Interviewer: The target is FliW, a flagellar assembly factor from the Terrabacteria group, or possibly one domain of it. Its sequence is: MQLNTKYFGVIEIDEKEILYFPLGIPGFENVKKFTLLGKQDNETPFFWLQGVDDPELAFVVTDPFSVNDSYFVEADDDEIKEIDAKNPDRILTLAIVTVPEDITKMSVNLKAPLLINMDNNRGMQVIMKNETFPVRYYITGQDMSPASAGSGDSFKIQTEGKNPV

The starting minibinder is: QRRDYDRYLEIIQEAEDEDEFVRRARAEGPDIPQPVVDQFVPVYRYHRENGLSRKTLKMLFSIIVMIYLN

In silico complex, binder last:
Amino acid sequence: MQLNTKYFGVIEIDEKEILYFPLGIPGFENVKKFTLLGKQDNETPFFWLQGVDDPELAFVVTDPFSVNDSYFVEADDDEIKEIDAKNPDRILTLAIVTVPEDITKMSVNLKAPLLINMDNNRGMQVIMKNETFPVRYYITGQDMSPASAGSGDSFKIQTEGKNPV
Amino acid sequence: QRRDYDRYLEIIQEAEDEDEFVRRARAEGPDIPQPVVDQFVPVYRYHRENGLSRKTLKMLFSIIVMIYLN
Repeated sequence: MQLNTKYFGVIEIDEKEILYFPLGIPGFENVKKFTLLGKQDNETPFFWLQGVDDPELAFVVTDPFSVNDSYFVEADDDEIKEIDAKNPDRILTLAIVTVPEDITKMSVNLKAPLLINMDNNRGMQVIMKNETFPVRYYITGQDMSPASAGSGDSFKIQTEGKNPV
Repeated sequence: QRRDYDRYLEIIQEAEDEDEFVRRARAEGPDIPQPVVDQFVPVYRYHRENGLSRKTLKMLFSIIVMIYLN
């Protein structure tokens, strides 16, 4: 199908790869259909999450496990009921990236991941209850060894390593 | 288009100043637009002042390219 986008013009997408967010994304609840764009460079995990019915809505997303080796997701079954997940190994985890005018202030929202059930293409944003990871995780701050650098505990489940390629 | 970020990583380590970095980064492709080059300058300045890891530099270069070329 053809899709109008503000930043990429008219593009062709596979309707079978459309992601459905039953609740939308907080702040953008009117847009429920998304598609992932930018699967051409596997050296970095950045993609566009493009709104299907809103040409102006696109998020930059990344693999949070590639950004922070100690990352983990904790969510109760009731919190993720909308994606109807049967197998946690089939959940794709993405995090929204904020890219400001000063690129060195780029941050990743590690507190509120996007969870996508790859078996049914249903997704949602979950705001994790634990206080382990911040909303603004600055990638440049990790090289300066900040005193509050996040250390994951040993309960981290195996890294999924799933890039939508 | 595939991007070779390893080349930008070599240039940022080898360049003696900002002007040399910009000049060499621009030479990697005749179709690199000025807005992309302009975003490399803050990365270079930050790296020279703070010392960024190879991983962080790759992420910064790739996001700049993704936003301004794609």

What is the site like?

Designer: It is a greasy patch formed by the target's strand residues F46, W48 and V60, loop residues V99, I103 and M106, and helical I139. Acidic residues such as D102 and D143 line the rim. The binder lays its fourth helix across the patch, with its third alongside. All structures here, and all judgments of whether binding rises, falls or holds, come from computation rather than measurement.

Interviewer: The opening round combines binder edits Q1R, V43D, K55S and S62N. What is the net effect?

Designer: A large predicted loss. Binder K55 had hydrogen-bonded to the backbone of target S66, S62 lay against target T44, and V43 grazed target I103, while Q1 had no lasting contact. The variant has no reliable bound arrangement, so no single edit can be blamed. The start remains the running best.

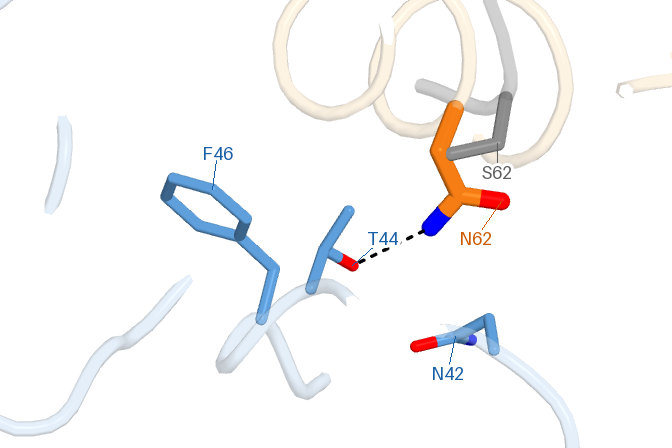
S62N near target N42, T44 and F46, with the old side chain gray, the new one orange and target residues blue. Throughout, dashed lines are the polar contacts of just the one model drawn; a bond that most other predictions lack is treated as absent in the text.

Interviewer: True or false: I63L would cost the binder some binding.

Designer: False; it is predicted to gain, and becomes the running best. In the fourth helix, leucine meets target F46, V99, I103 and M106, just as isoleucine did. The contacts don't explain the gain, though leucine branches farther from the backbone and may suit both helix and pocket better.

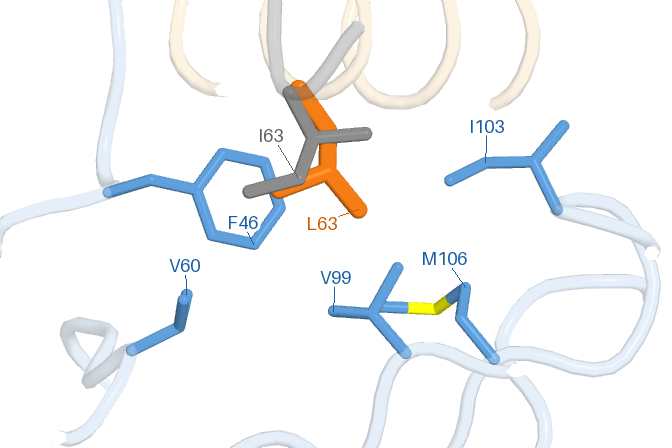
I63L among target F46, V60, V99, I103 and M106.

Interviewer: Might I67R be expected to bind more poorly?

Designer: Yes, poorer binding is expected, so it is dropped. One turn along, arginine keeps isoleucine's contact with target V99 and adds a hydrogen bond to the backbone of target P100. But binder L60 loses target I139, and L63 loses V99. A long, charged side chain probably unsettles the greasy packing nearby.

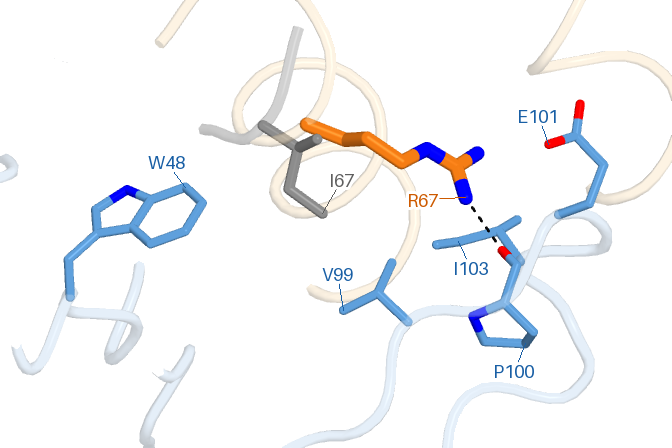
I67R near target W48, V99, P100 and I103.

Interviewer: What does M59F do overall?

Designer: It brings a predicted loss and is set aside. In the same helix, phenylalanine keeps methionine's contacts with target F46, V67 and I139 and also reaches T44 and S66. Meanwhile binder L60 trades target I139 for M106, suggesting that the rigid ring nudges the helix out of place.

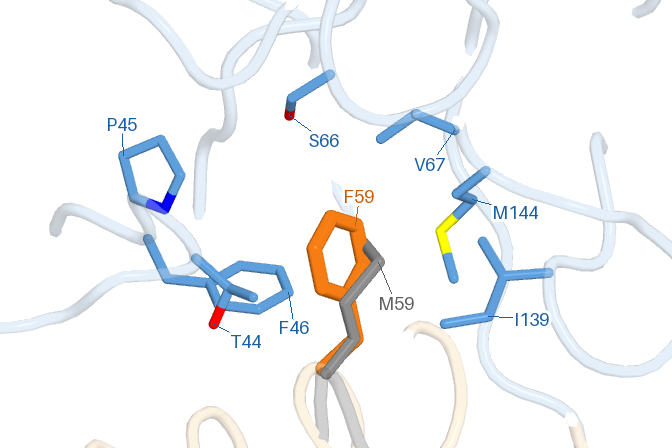
M59F near target T44, F46, S66, V67 and I139.

Interviewer: True or false: P42N would weaken binding.

Designer: False; binding is predicted to improve, and the edit joins the running best. This third-helix proline only brushed target D102 and T104, whereas asparagine rests against D102. Binder Q39 also gains packing against target I103 and hydrogen bonds to the backbone of E101 and I103. Removing proline may let the helix settle against that loop.

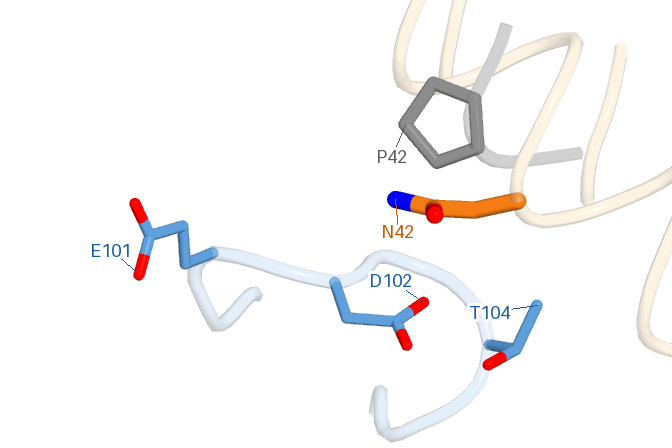
P42N beside target E101, D102 and T104.

Interviewer: Should we expect poorer binding from M66F?

Designer: No; predicted binding is similar, and methionine stays. Either side chain reaches from the fourth helix to target F46, F47, W48 and V60, so this aromatic surface seems to accept a ring. Elsewhere, binder L60 loses target I103, and S62 its hydrogen bond to target T44.

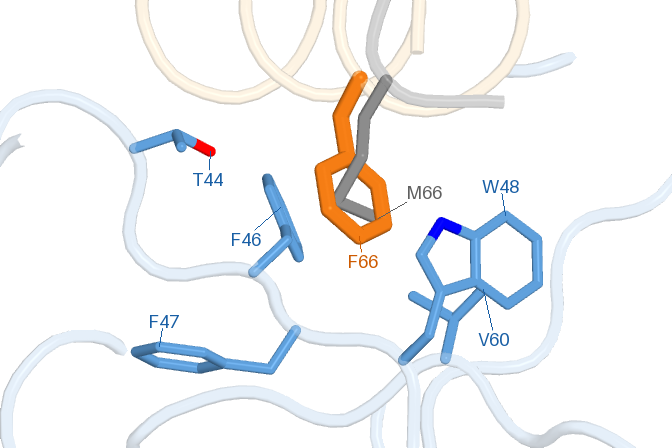
M66F against target F46, F47, W48 and V60.

Interviewer: What is the net effect of R3S, Q39R, Y46V and S53M together?

Designer: A computed loss, so none is kept. Binder R39 swaps glutamine's hydrogen bonds and packing for a salt bridge to target E101. V46 keeps target T104 but loses T140. In the loop, M53 retains the backbone hydrogen bond to target D143 but cannot replace serine's side-chain bond. Position 3 stays free of the target. Several of these changes could contribute.

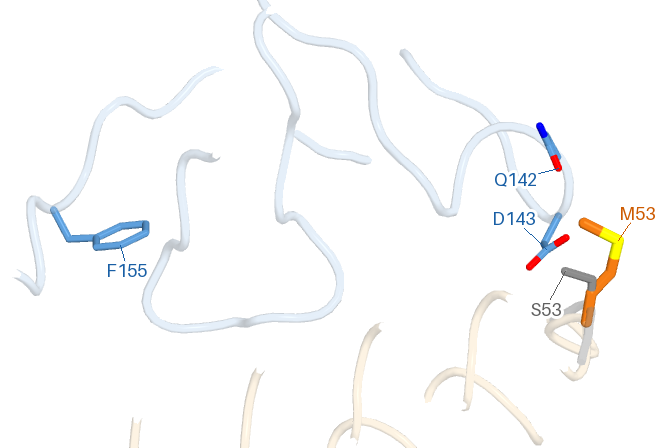
S53M near target Q142, D143 and F155.

Interviewer: True or false: M59L would sacrifice some binding.

Designer: False; predicted binding is retained, and the running best is unchanged. Leucine touches target P45, F46 and I139, as methionine does in this design. Being similar in size and greasiness, it appears to be an even exchange.

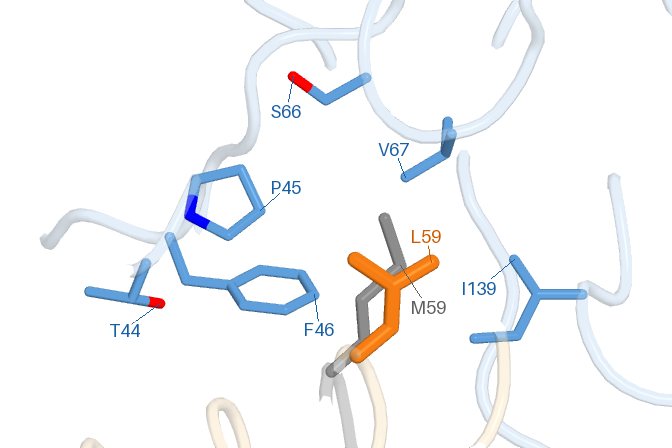
M59L near target P45, F46 and I139.

Interviewer: Might Y5F, T56V, K58L and L63H together bind more poorly?

Designer: Yes, far poorer binding is expected, and all are discarded. No dependable complex emerges. Previously, binder Y5 touched target N42, K58 touched target E43, and T56 hydrogen-bonded to target D143. Valine cannot make that bond, and histidine puts a polar ring into L63's greasy pocket. Both are plausible causes, but neither is isolated.

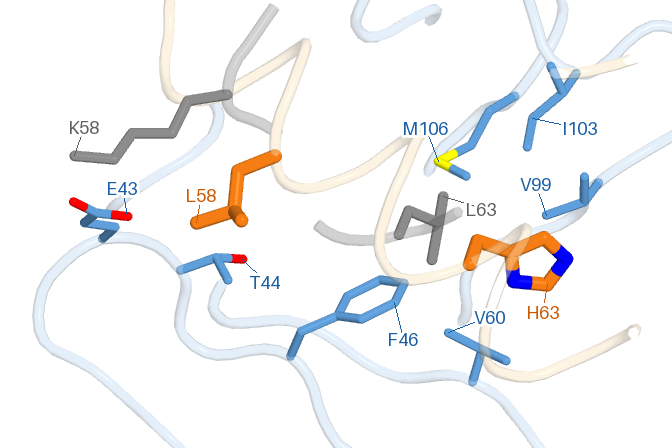
L63H and K58L near target E43, F46, V99, I103 and M106.

Interviewer: Where do R3Y, Y5F, G29N and M59L leave binding?

Designer: With a predicted net gain, and all enter the running best. The binder's loop position 3, previously unengaged, now makes a backbone hydrogen bond to target N42, which first-helix F5 touches as tyrosine did. N29 stays off the target, and L59 keeps methionine's partners. Binder K55 gains a salt bridge to target D69, and binder N70 meets target F8. M59L alone was neutral, which points toward the other edits without singling one out.

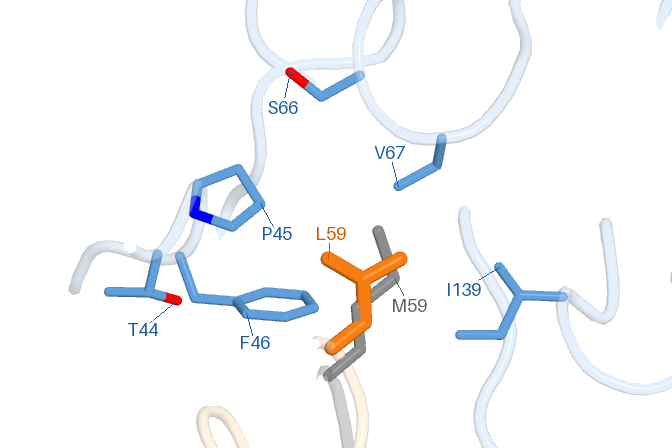
M59L beside target P45, F46 and I139.

Interviewer: True or false: L59D would cost some binding.

Designer: False; binding holds in the prediction, though leucine stays. Aspartate still touches target P45 and F46 but loses I139. Binder K55's salt bridge to target D69 goes, while one forms between binder R2 and target D41. Position 59 may be exposed enough to tolerate charge, even though phenylalanine's bulk seems unwelcome.

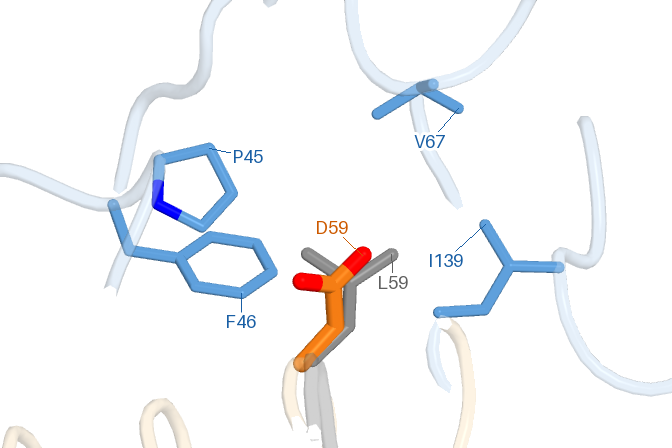
L59D near target P45, F46, V67 and I139.

Interviewer: Would R48Q be expected to bind less well?

Designer: No; modelled binding is similar, and it isn't adopted. Neither side chain at this third-helix position holds on to the target, so the charge probably matters little. Binder L59 picks up target V67, without evident benefit.

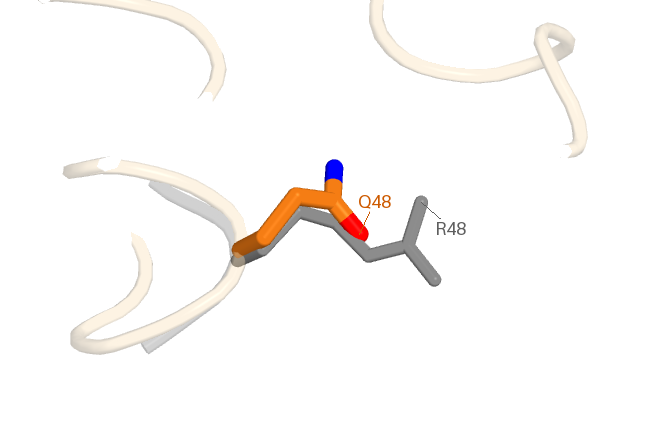
R48Q, with no target residue close enough to draw.

Interviewer: And the net effect of V36A?

Designer: No net effect is predicted, so valine stays. This third-helix position also lacks a lasting target contact, before or after shrinking. Elsewhere, binder S62 gains packing against target T44, and N70 loses target F8.

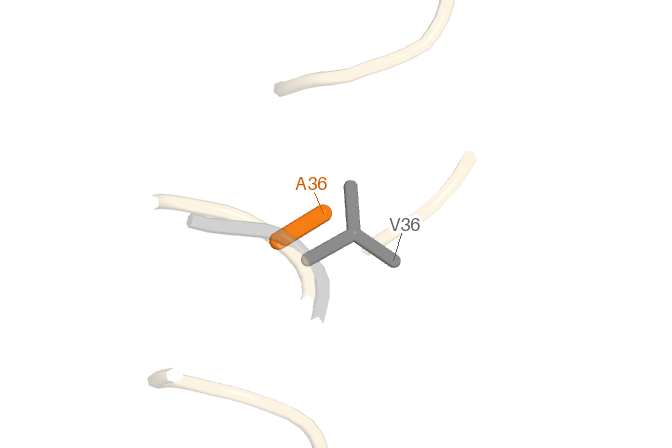
V36A, with no target residue within drawing range.

Interviewer: True or false: N50E would give up some binding.

Designer: False; binding is predicted to hold, and the running best stands. Late in the third helix, asparagine only skims target S148, and glutamate has no stable partner, so there was probably little to lose. Binder S62 gains packing against target T44, while binder N42 slips off target D102.

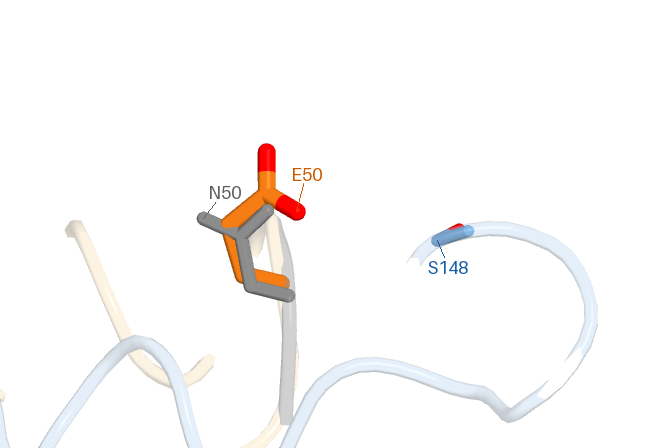
N50E near target S148.

Interviewer: Might R54V, T56A, L60K and L63A together bind more poorly?

Designer: Yes, much poorer binding is expected, and none is carried forward. All sit in the fourth helix, where position 54 stays clear of the target. Binder A56 loses threonine's hydrogen bond to target D143. K60 gains hydrogen bonds to the backbone of target T104 and I139, but both it and A63 lose target I103. Thinning the greasy core while adding charge is a likely cause, though the edits can't be separated.

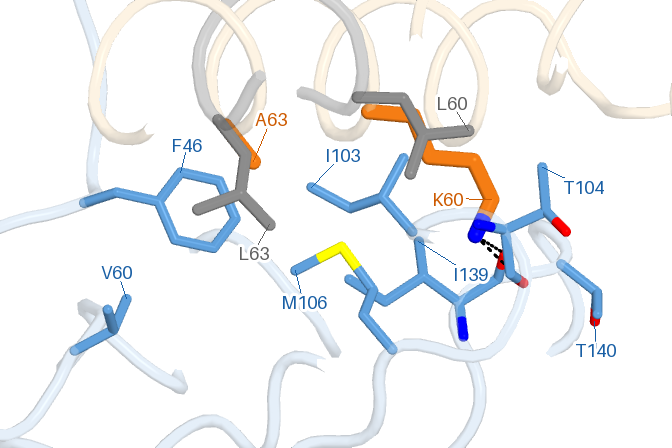
L63A and L60K near target F46, I103, T104, M106 and I139.

Interviewer: What is the combined effect of F5M, L52A, L63F and I67L?

Designer: A large predicted loss, so the running best stands. Binder F63 reaches farther than leucine, adding target V60 and V99. However, L67 only grazes target W48 and V99, where isoleucine sat snugly. A52 loses target T140 and scarcely reaches D143, and M5 leaves target N42. The ring may prop the helix away, but the other losses could matter as much.

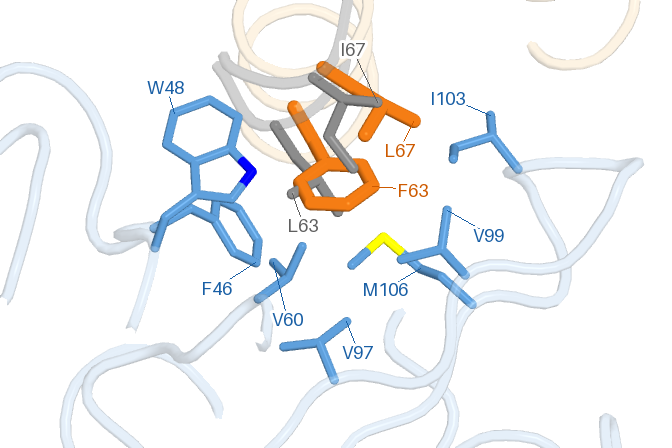
L63F and I67L among target F46, W48, V60, V99 and I103.

Interviewer: True or false: the binder's N42R edit would cost it binding.

Designer: False; predicted binding is retained, and the edit is not kept. Arginine rests against target D102 as asparagine did and adds a salt bridge, perhaps too exposed to water to help much. That both residues serve fits the idea that removing proline was what mattered.

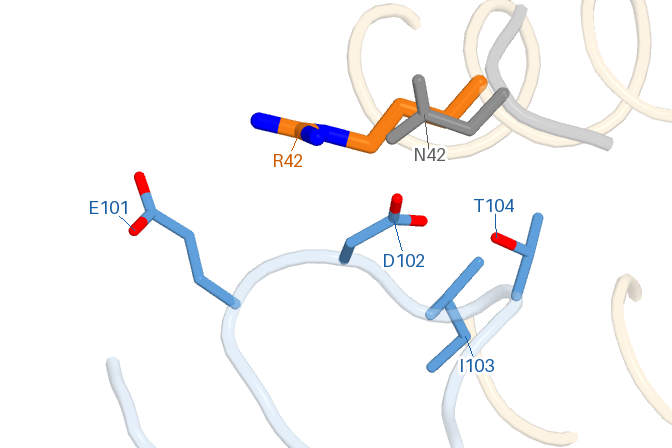
N42R beside target E101, D102, I103 and T104.

Interviewer: Which design comes out best overall?

Designer: The one carrying R3Y, Y5F, G29N, P42N, M59L and I63L. It is predicted to bind far better than the start, with a confidently modelled interface: QRYDFDRYLEIIQEAEDEDEFVRRARAENPDIPQPVVDQFVNVYRYHRENGLSRKTLKLLFSLIVMIYLN

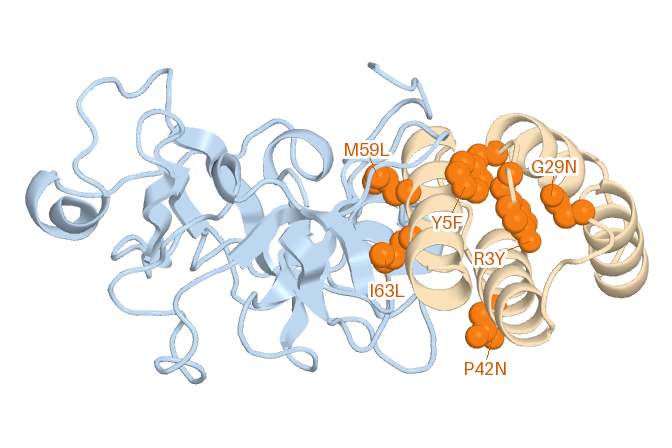
The final complex, with the target pale blue, the binder pale orange and side chains that differ from the start as orange spheres.

Interviewer: What does this target want from a binder?

Designer: The predictions favor a greasy fourth-helix face: L60, L63 and I64 around target I103, methionine or phenylalanine at 66 over target F46 and W48, and I67 against target V99. Around that core, they favor polar partners: binder S53 and T56 for target D143, Q39 for the backbone of target E101 and I103, and asparagine or arginine at 42 for target D102. Binder Y46 and L52 cover target T140, while Y3 and F5 meet target N42, though their separate contributions are unknown.

Binder positions 36, 48 and 50 appear tolerant, and 59 accepts methionine, leucine or aspartate. The predictions disfavor proline at 42, phenylalanine at 59 and arginine at 67. On the weaker evidence of combined edits, they also argue against charge at 60, losing the hydroxyls at 53 and 56, and small, polar or bulky replacements for L63.